Nanobody mutants against the rice 21.9 kDa heat shock protein

The target was the sHSP domain of the 21.9 kDa heat shock protein from Oryza sativa subsp. japonica.

Target sequence: EPAAVALARCDWKETPEAHVVTVDVPGVRRGDVRVEVDEASRVLRVSGERRRAGAAEEEEGERDGVRWHRAERAAGRFWRRFRMPPGADVGRVAARLDDGVLTVTVPKVPGHRGREPRVVAID

Starting nanobody and first reference, numbered sequentially along the chain: QWQLVESGGGLVQAGGSLRLSCTASGFTVSTVWMGWYRQTAGNEREWVAFIYPSGGTRYADSVKGRFTISRDNAKNTVYLQMNSLKPEDTAVYYCAAFDPFSLKRSWGQGTPVTVSS

Predicted complex (target, then binder):
Amino acid sequence: EPAAVALARCDWKETPEAHVVTVDVPGVRRGDVRVEVDEASRVLRVSGERRRAGAAEEEEGERDGVRWHRAERAAGRFWRRFRMPPGADVGRVAARLDDGVLTVTVPKVPGHRGREPRVVAID
Amino acid sequence: QWQLVESGGGLVQAGGSLRLSCTASGFTVSTVWMGWYRQTAGNEREWVAFIYPSGGTRYADSVKGRFTISRDNAKNTVYLQMNSLKPEDTAVYYCAAFDPFSLKRSWGQGTPVTVSS
């Protein structure tokens, strides 16, 4: 049941220049995280895998003598997706992993203006 | 500390050309978003063009086909080639840098451009 554990915590903020998504990925190596974008749907997808504590253990087929007294750190596969609004330039995404935080920055199409709200008649 | 110095502004007749330069110090232009904005008195700065680390470019509709942004990494300099200038291009032009990860923004002092009819 890792679905809830698999959802990495994230923030999404918007500045005048960009949409910025930060994702907590403690202990995740650069090779174990992926940032993908579907330009047609404007969906940004972050995915990856958290290794269980002690990354060196992942290459062995079995491990004897290990007793877990507490195992609370998140482990396993995770993902998040974000649908970018029309003003986001999903062809120009920048991503960096630092200190267990993945930062994904999507520039806004400069000069793009959202549509004005319209009033819908009530019958 | 990040510094941006614009040059190349001046007076030119409509239909003419100018090339603006922006030399950066304190950071490498190929690692951040670089761009040009312009401003007339009493108005907010208007975006003109961006160049991204990948080399990809974006332009405001009002300048597409007339202006070209480019980058010379060896000189740590970004250029704006402005062709087919119109009186409405008259403004103070500012170079801007934006680091997409630290979110640091930096502006130059501006270089005035006047296009006479």

All structures and binding outcomes here are computed predictions, not measurements.

The first mutant, Phe101Trp, altered a CDR3 ring that lay against target strand residues Ala94, Ala95, Arg96 and Thr103. Once the mutation was made, the predicted interaction was severely undermined. The nanobody could not be placed reliably, perhaps because the indole was too large for this site.

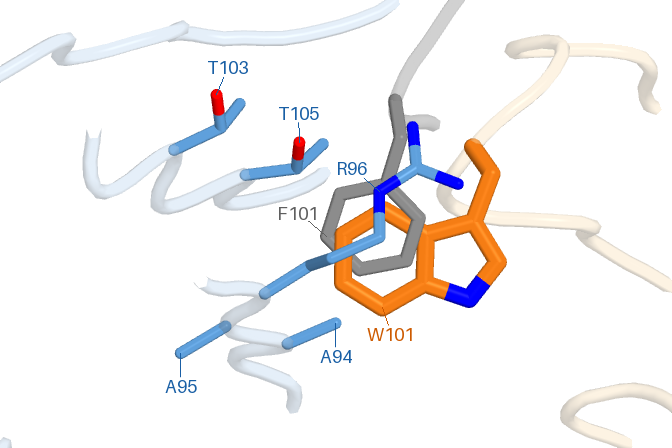
Phe101Trp near target Ala94, Ala95, Arg96 and Thr103, with the old side chain gray, the new one orange and target residues blue. Throughout, dashed lines are the polar contacts of just the one model drawn; the text goes by what most predictions agree on, which may be fewer bonds.

Trp33Phe changed a CDR1 residue that rested on target Ala18, Thr105 and Pro107. For this binder, the mutation was predicted to hinder binding. No dependable bound arrangement emerged, but a single ring probably covered less of this patch than the indole had.

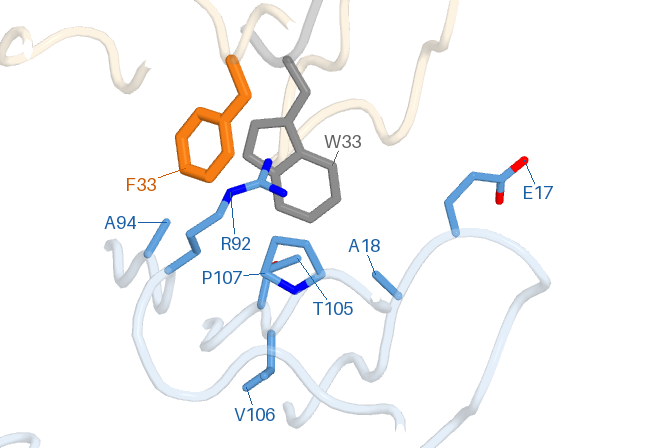
Trp33Phe near target Ala18, Thr105 and Pro107.

Pro100Ala replaced a CDR3 proline that touched target Ala94 and Thr105 and made a backbone hydrogen bond to the latter. Swapping in alanine left an about equally good predicted binder, and the reference was unchanged. Ala100 lost Ala94 but kept both interactions with Thr105, suggesting that the proline ring was dispensable.

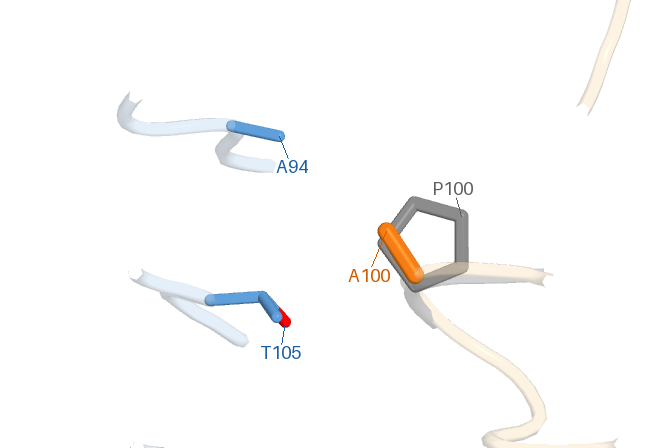
Pro100Ala beside target Ala94 and Thr105.

Arg58Tyr, in CDR2, exchanged an arginine that lay against target Asp89 and formed a salt bridge with it. After the mutation, the nanobody was expected to hold the target more loosely than the reference did. Its placement was uncertain, although the loss of the charge pair was a plausible cause, tyrosine being neutral.

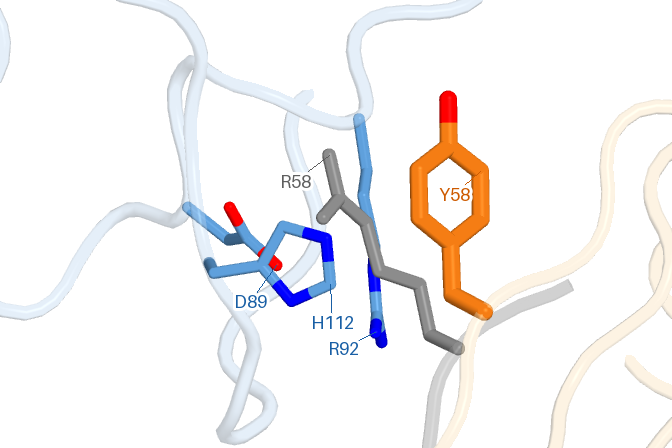
Arg58Tyr near target Asp89, Arg92 and His112.

Arg105Lys altered a CDR3 residue that packed against target Glu17 in a salt bridge. In this mutant, the computed interaction was favored, and it became the reference. Lys105 kept both the packing and the salt bridge. The smaller charged group may have fitted this loop better, but the contacts did not explain the gain.

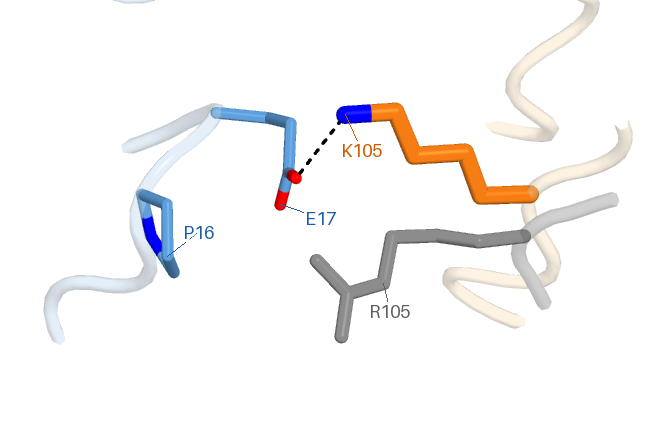
Arg105Lys beside target Pro16 and Glu17.

Pro100Ile put a branched side chain where the proline met target Ala94 and Thr105. With this mutation made, the modeled interaction was greatly weakened. No reliable complex was obtained. Since alanine had been tolerated, bulk close to the backbone may have kept the loop from reaching its hydrogen bond to target Thr105.

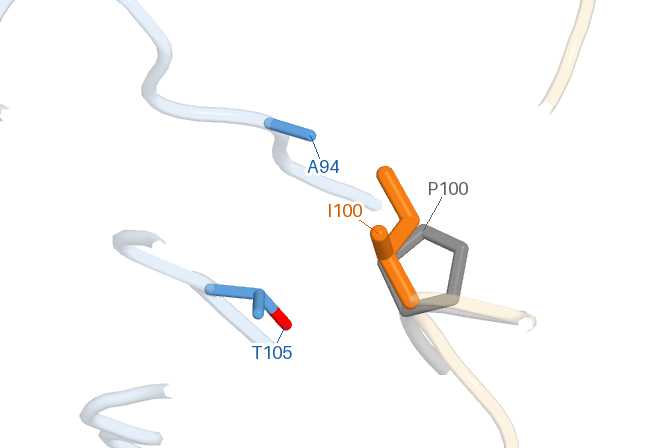
Pro100Ile beside target Ala94 and Thr105.

Arg58Tyr and Leu103Thr were made together. In the reference, Arg58 paired with target Asp89 and touched Val109, while CDR3 Leu103 rested on target Val20. The pair was predicted to hinder binding severely, and the bound position was unresolved. Tyrosine alone had already been unfavorable, and the smaller, polar threonine may also have given up hydrophobic contact, though it was never tried alone.

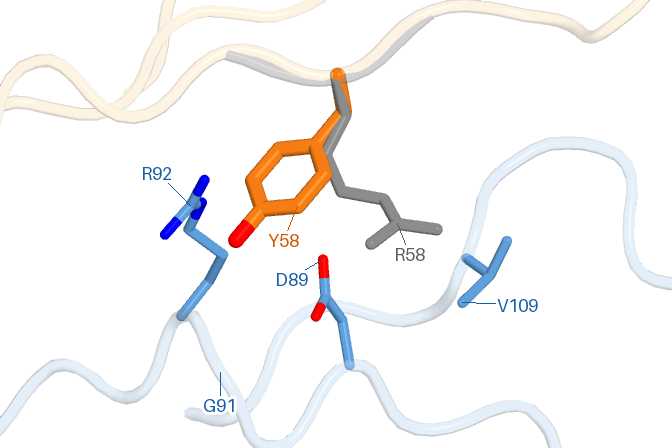
Arg58Tyr, laid onto the earlier design's pose, near target Asp89, Arg92 and Val109.

Trp33Tyr placed a phenol where the indole covered target Ala18, Thr105 and Pro107. The swap left a much weaker predicted binder, with no trustworthy placement on the target. Taken with the phenylalanine result, this suggested that the largely nonpolar patch needed the breadth of tryptophan and not just any aromatic ring.

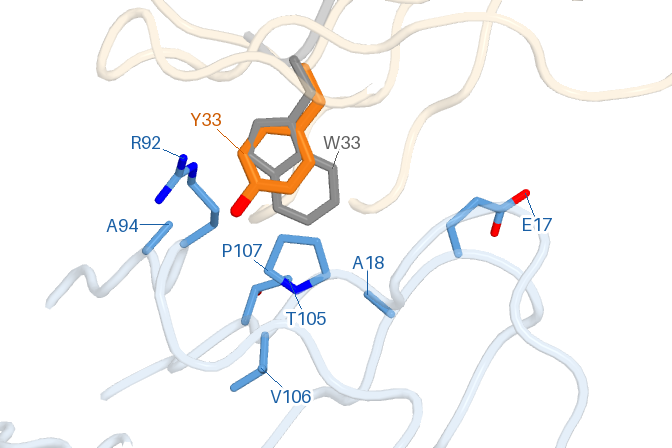
Trp33Tyr near target Ala18, Thr105 and Pro107.

Gly56Leu added a side chain to a CDR2 position that only grazed target Arg92. Afterward, the nanobody was predicted to hold on about as tightly as the reference, which was retained. Leu56 packed against Arg92, so there appeared to be room here, but little to gain from a hydrophobic group beside that charged residue.

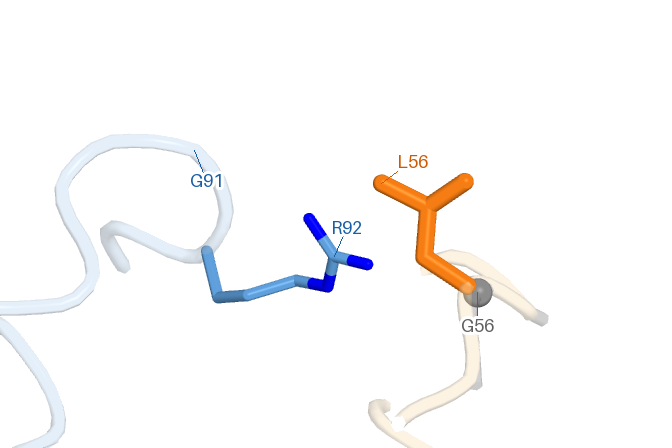
Gly56Leu beside target Gly91 and Arg92.

Pro53Asn changed a CDR2 residue that had no lasting contact with the target. Interaction was computed to be favored in this mutant, which became the reference. Asn53 only brushed target Ala94, too little to account for the result. Removing the proline's backbone constraint may have let the loop settle better.

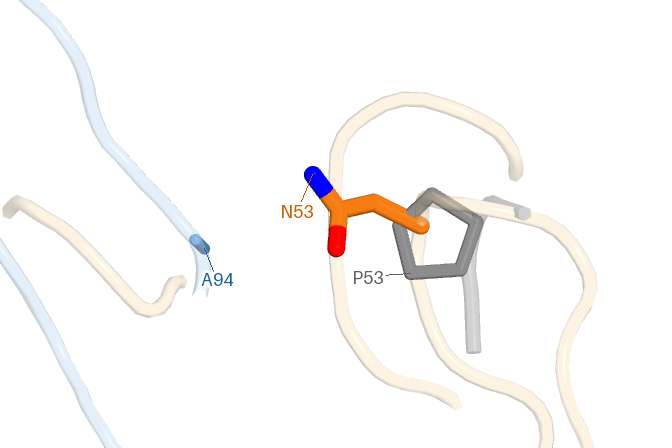
Pro53Asn near target Ala94.

Phe98Asn replaced a CDR3 ring that leaned on target Glu17. Once it was made, the predicted interaction was strongly undermined. Asn98 scarcely reached Glu17, binder Lys105 stopped packing against that residue, and binder Thr57 lost a backbone hydrogen bond to target Arg92. The ring therefore seemed to help position other parts of the interface.

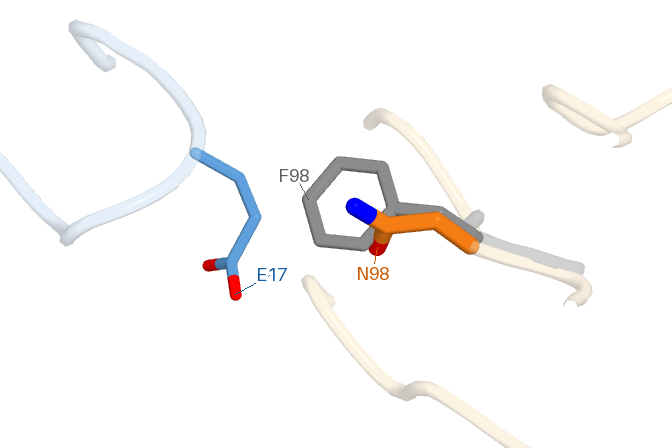
Phe98Asn beside target Glu17.

Phe101Tyr added a hydroxyl to the ring lying on target Ala94, Ala95, Arg96 and Thr103. For this nanobody, the mutation hindered predicted binding. Tyr101 kept all those neighbors and gained a hydrogen bond to the backbone of Ala95, so the contacts gave no clear reason. The new bond may not have repaid the cost of taking the hydroxyl out of water.

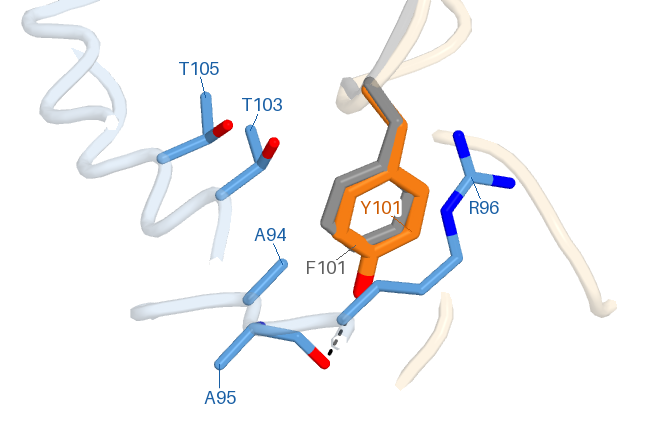
Phe101Tyr near target Ala94, Ala95, Arg96 and Thr103.

Phe50Ile and Gly56Ser were combined in CDR2, where Phe50 sat on target Pro110 and Gly56 was at the edge of contact with target Arg92. Swapping in both gave a stronger predicted binder, which was carried forward as the reference. Ile50 made only marginal contact with Pro110, while Ser56 packed against Arg92 and hydrogen-bonded to it. Binder Arg58 also came to lie against Arg92. A small polar partner may have suited the target arginine better than leucine had, but neither mutation was isolated, so the credit belonged to the pair.

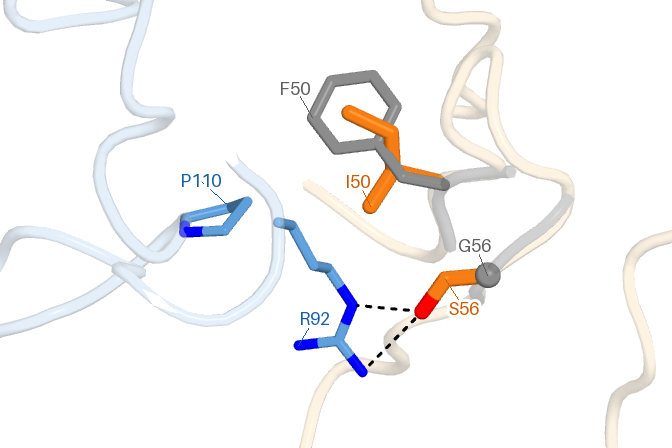
Gly56Ser and Phe50Ile with target Arg92 and Pro110.

Phe101Trp was then made on this newer reference, again replacing the ring on target Ala94, Ala95, Arg96 and Thr103. After the mutation, the nanobody was expected to hold on far more loosely. Trp101 reached the same residues, but neighboring binder Pro100 lost its contact with target Ala94, suggesting that the larger ring fitted only by shifting the loop.

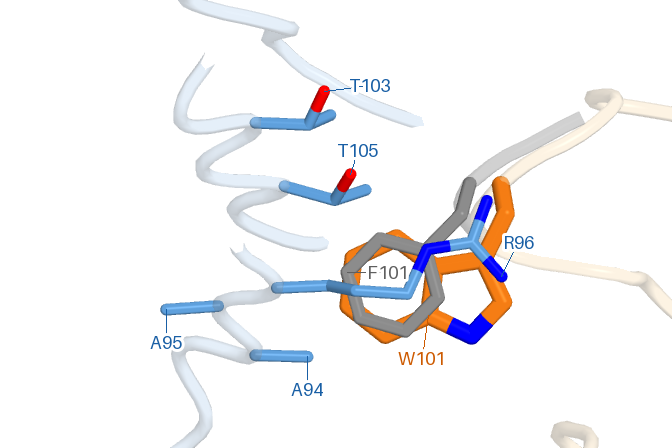
Phe101Trp among target Ala94, Ala95, Arg96, Thr103 and Thr105.

Pro100His brought an imidazole to the proline's site on target Ala94 and Thr105. In this mutant, the modeled interaction was disfavored. His100 kept the packing and backbone hydrogen bond with Thr105 but lost Ala94. Elsewhere, binder Trp33 gained contact with target Glu17, and binder Ser56 stopped packing against target Arg92. Alanine had lost Ala94 without penalty, so rearrangement around a bulkier residue was the likelier cause.

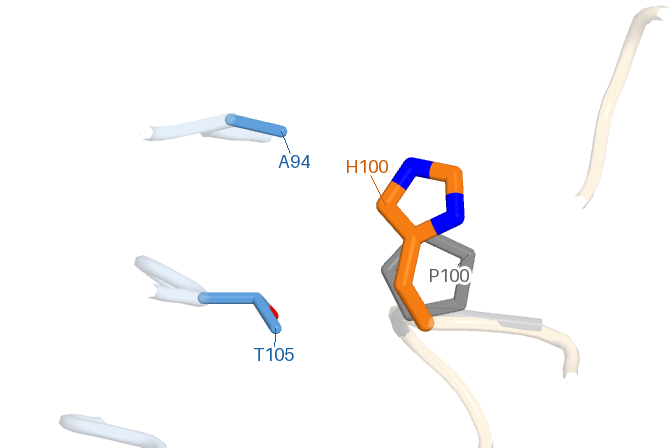
Pro100His beside target Ala94 and Thr105.

Leu103Ile and Lys105Glu together changed the CDR3 leucine on target Val20 and the lysine paired with target Glu17. Once both were made, the computed interaction was badly undermined, and no credible bound arrangement remained. Repulsion between Glu105 and target Glu17 was a likely contributor, though its effect could not be separated from the altered branching at binder position 103.

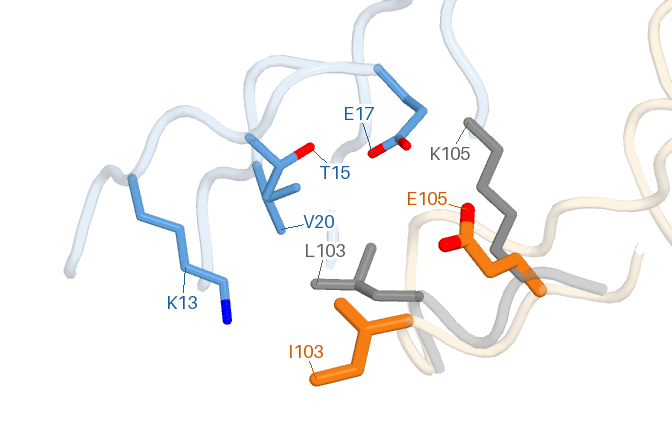
Leu103Ile and Lys105Glu, laid onto the earlier design's pose, near target Lys13, Thr15, Glu17 and Val20.

Phe101Asp put a short acidic side chain in place of the ring on target Ala94, Ala95, Arg96 and Thr103. The mutation was predicted to hinder binding greatly, and the complex could not be modeled with confidence. Despite the nearby positive charge of Arg96, a carboxylate probably could not substitute for broad nonpolar packing.

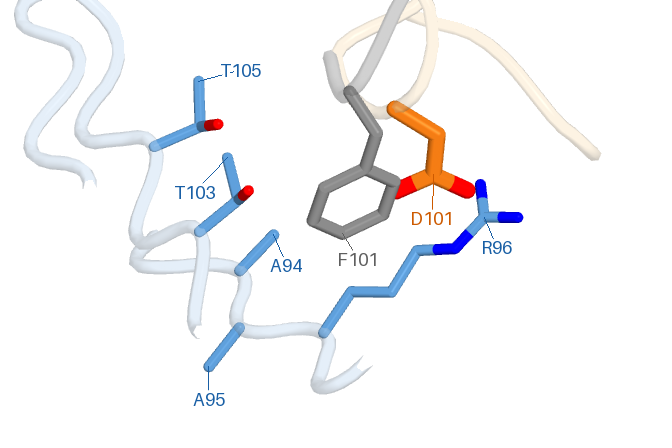
Phe101Asp near target Ala94, Ala95, Arg96 and Thr103.

Met34Val changed a CDR1 residue with no consistent target contact. Swapping in valine left a stronger predicted binder, which became the reference. Val34 made no stable contact either, so the effect was presumably indirect, perhaps through the positioning of the adjacent Trp33.

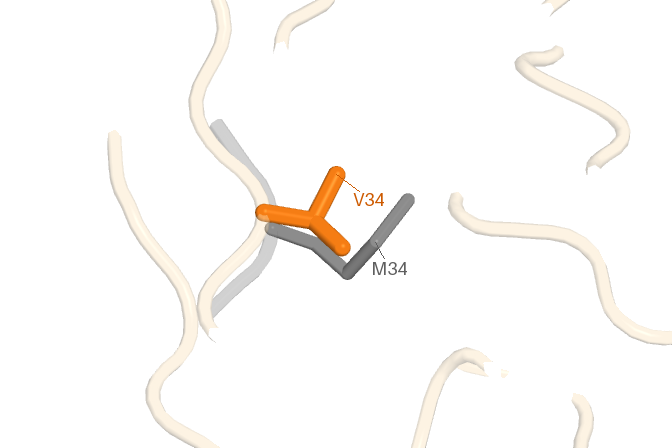
Met34Val, with no target residue close enough to be drawn.

This last reference was the best design overall, carrying Met34Val, Phe50Ile, Pro53Asn, Gly56Ser and Arg105Lys. It was predicted to bind far better than the starting nanobody, and its interface was modeled with confidence.

Final sequence: QWQLVESGGGLVQAGGSLRLSCTASGFTVSTVWVGWYRQTAGNEREWVAIIYNSGSTRYADSVKGRFTISRDNAKNTVYLQMNSLKPEDTAVYYCAAFDPFSLKKSWGQGTPVTVSS

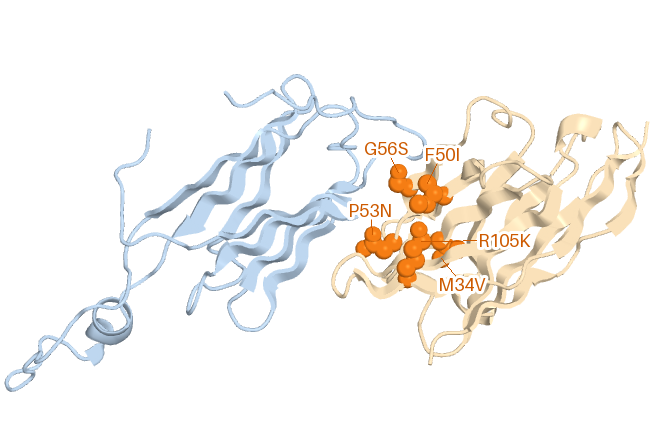
The whole final complex, with the target pale blue, the binder pale orange and side chains that differ from the start as orange spheres.

Overall, the predictions favored closely fitted aromatic residues on the target's strands: Trp33 over Ala18, Thr105 and Pro107, and Phe101 over Ala94, Ala95, Arg96 and Thr103. Binder position 100 suited a compact residue, proline or alanine, with its backbone bonded to target Thr105. Target Glu17 was best met by the ring of Phe98 and a positive charge at binder position 105, preferably lysine, while target Asp89 was served by Arg58. Ser56 facing target Arg92 was favored in combination with Ile50, as were Asn53 and Val34, which had little or no direct contact.

The final model also placed Leu103 on target Val20, Trp47 on target Pro110, Tyr52 on target Arg92 and Pro107, and Glu44 in a salt bridge with target Arg113, although none of these binder residues was mutated on its own. The predictions argued against smaller rings at binder position 33, bulky residues at 100, larger or more polar replacements for Phe101, and loss of the ring at 98 or the charge at 58. An acidic residue opposite target Glu17 was probably also unfavorable.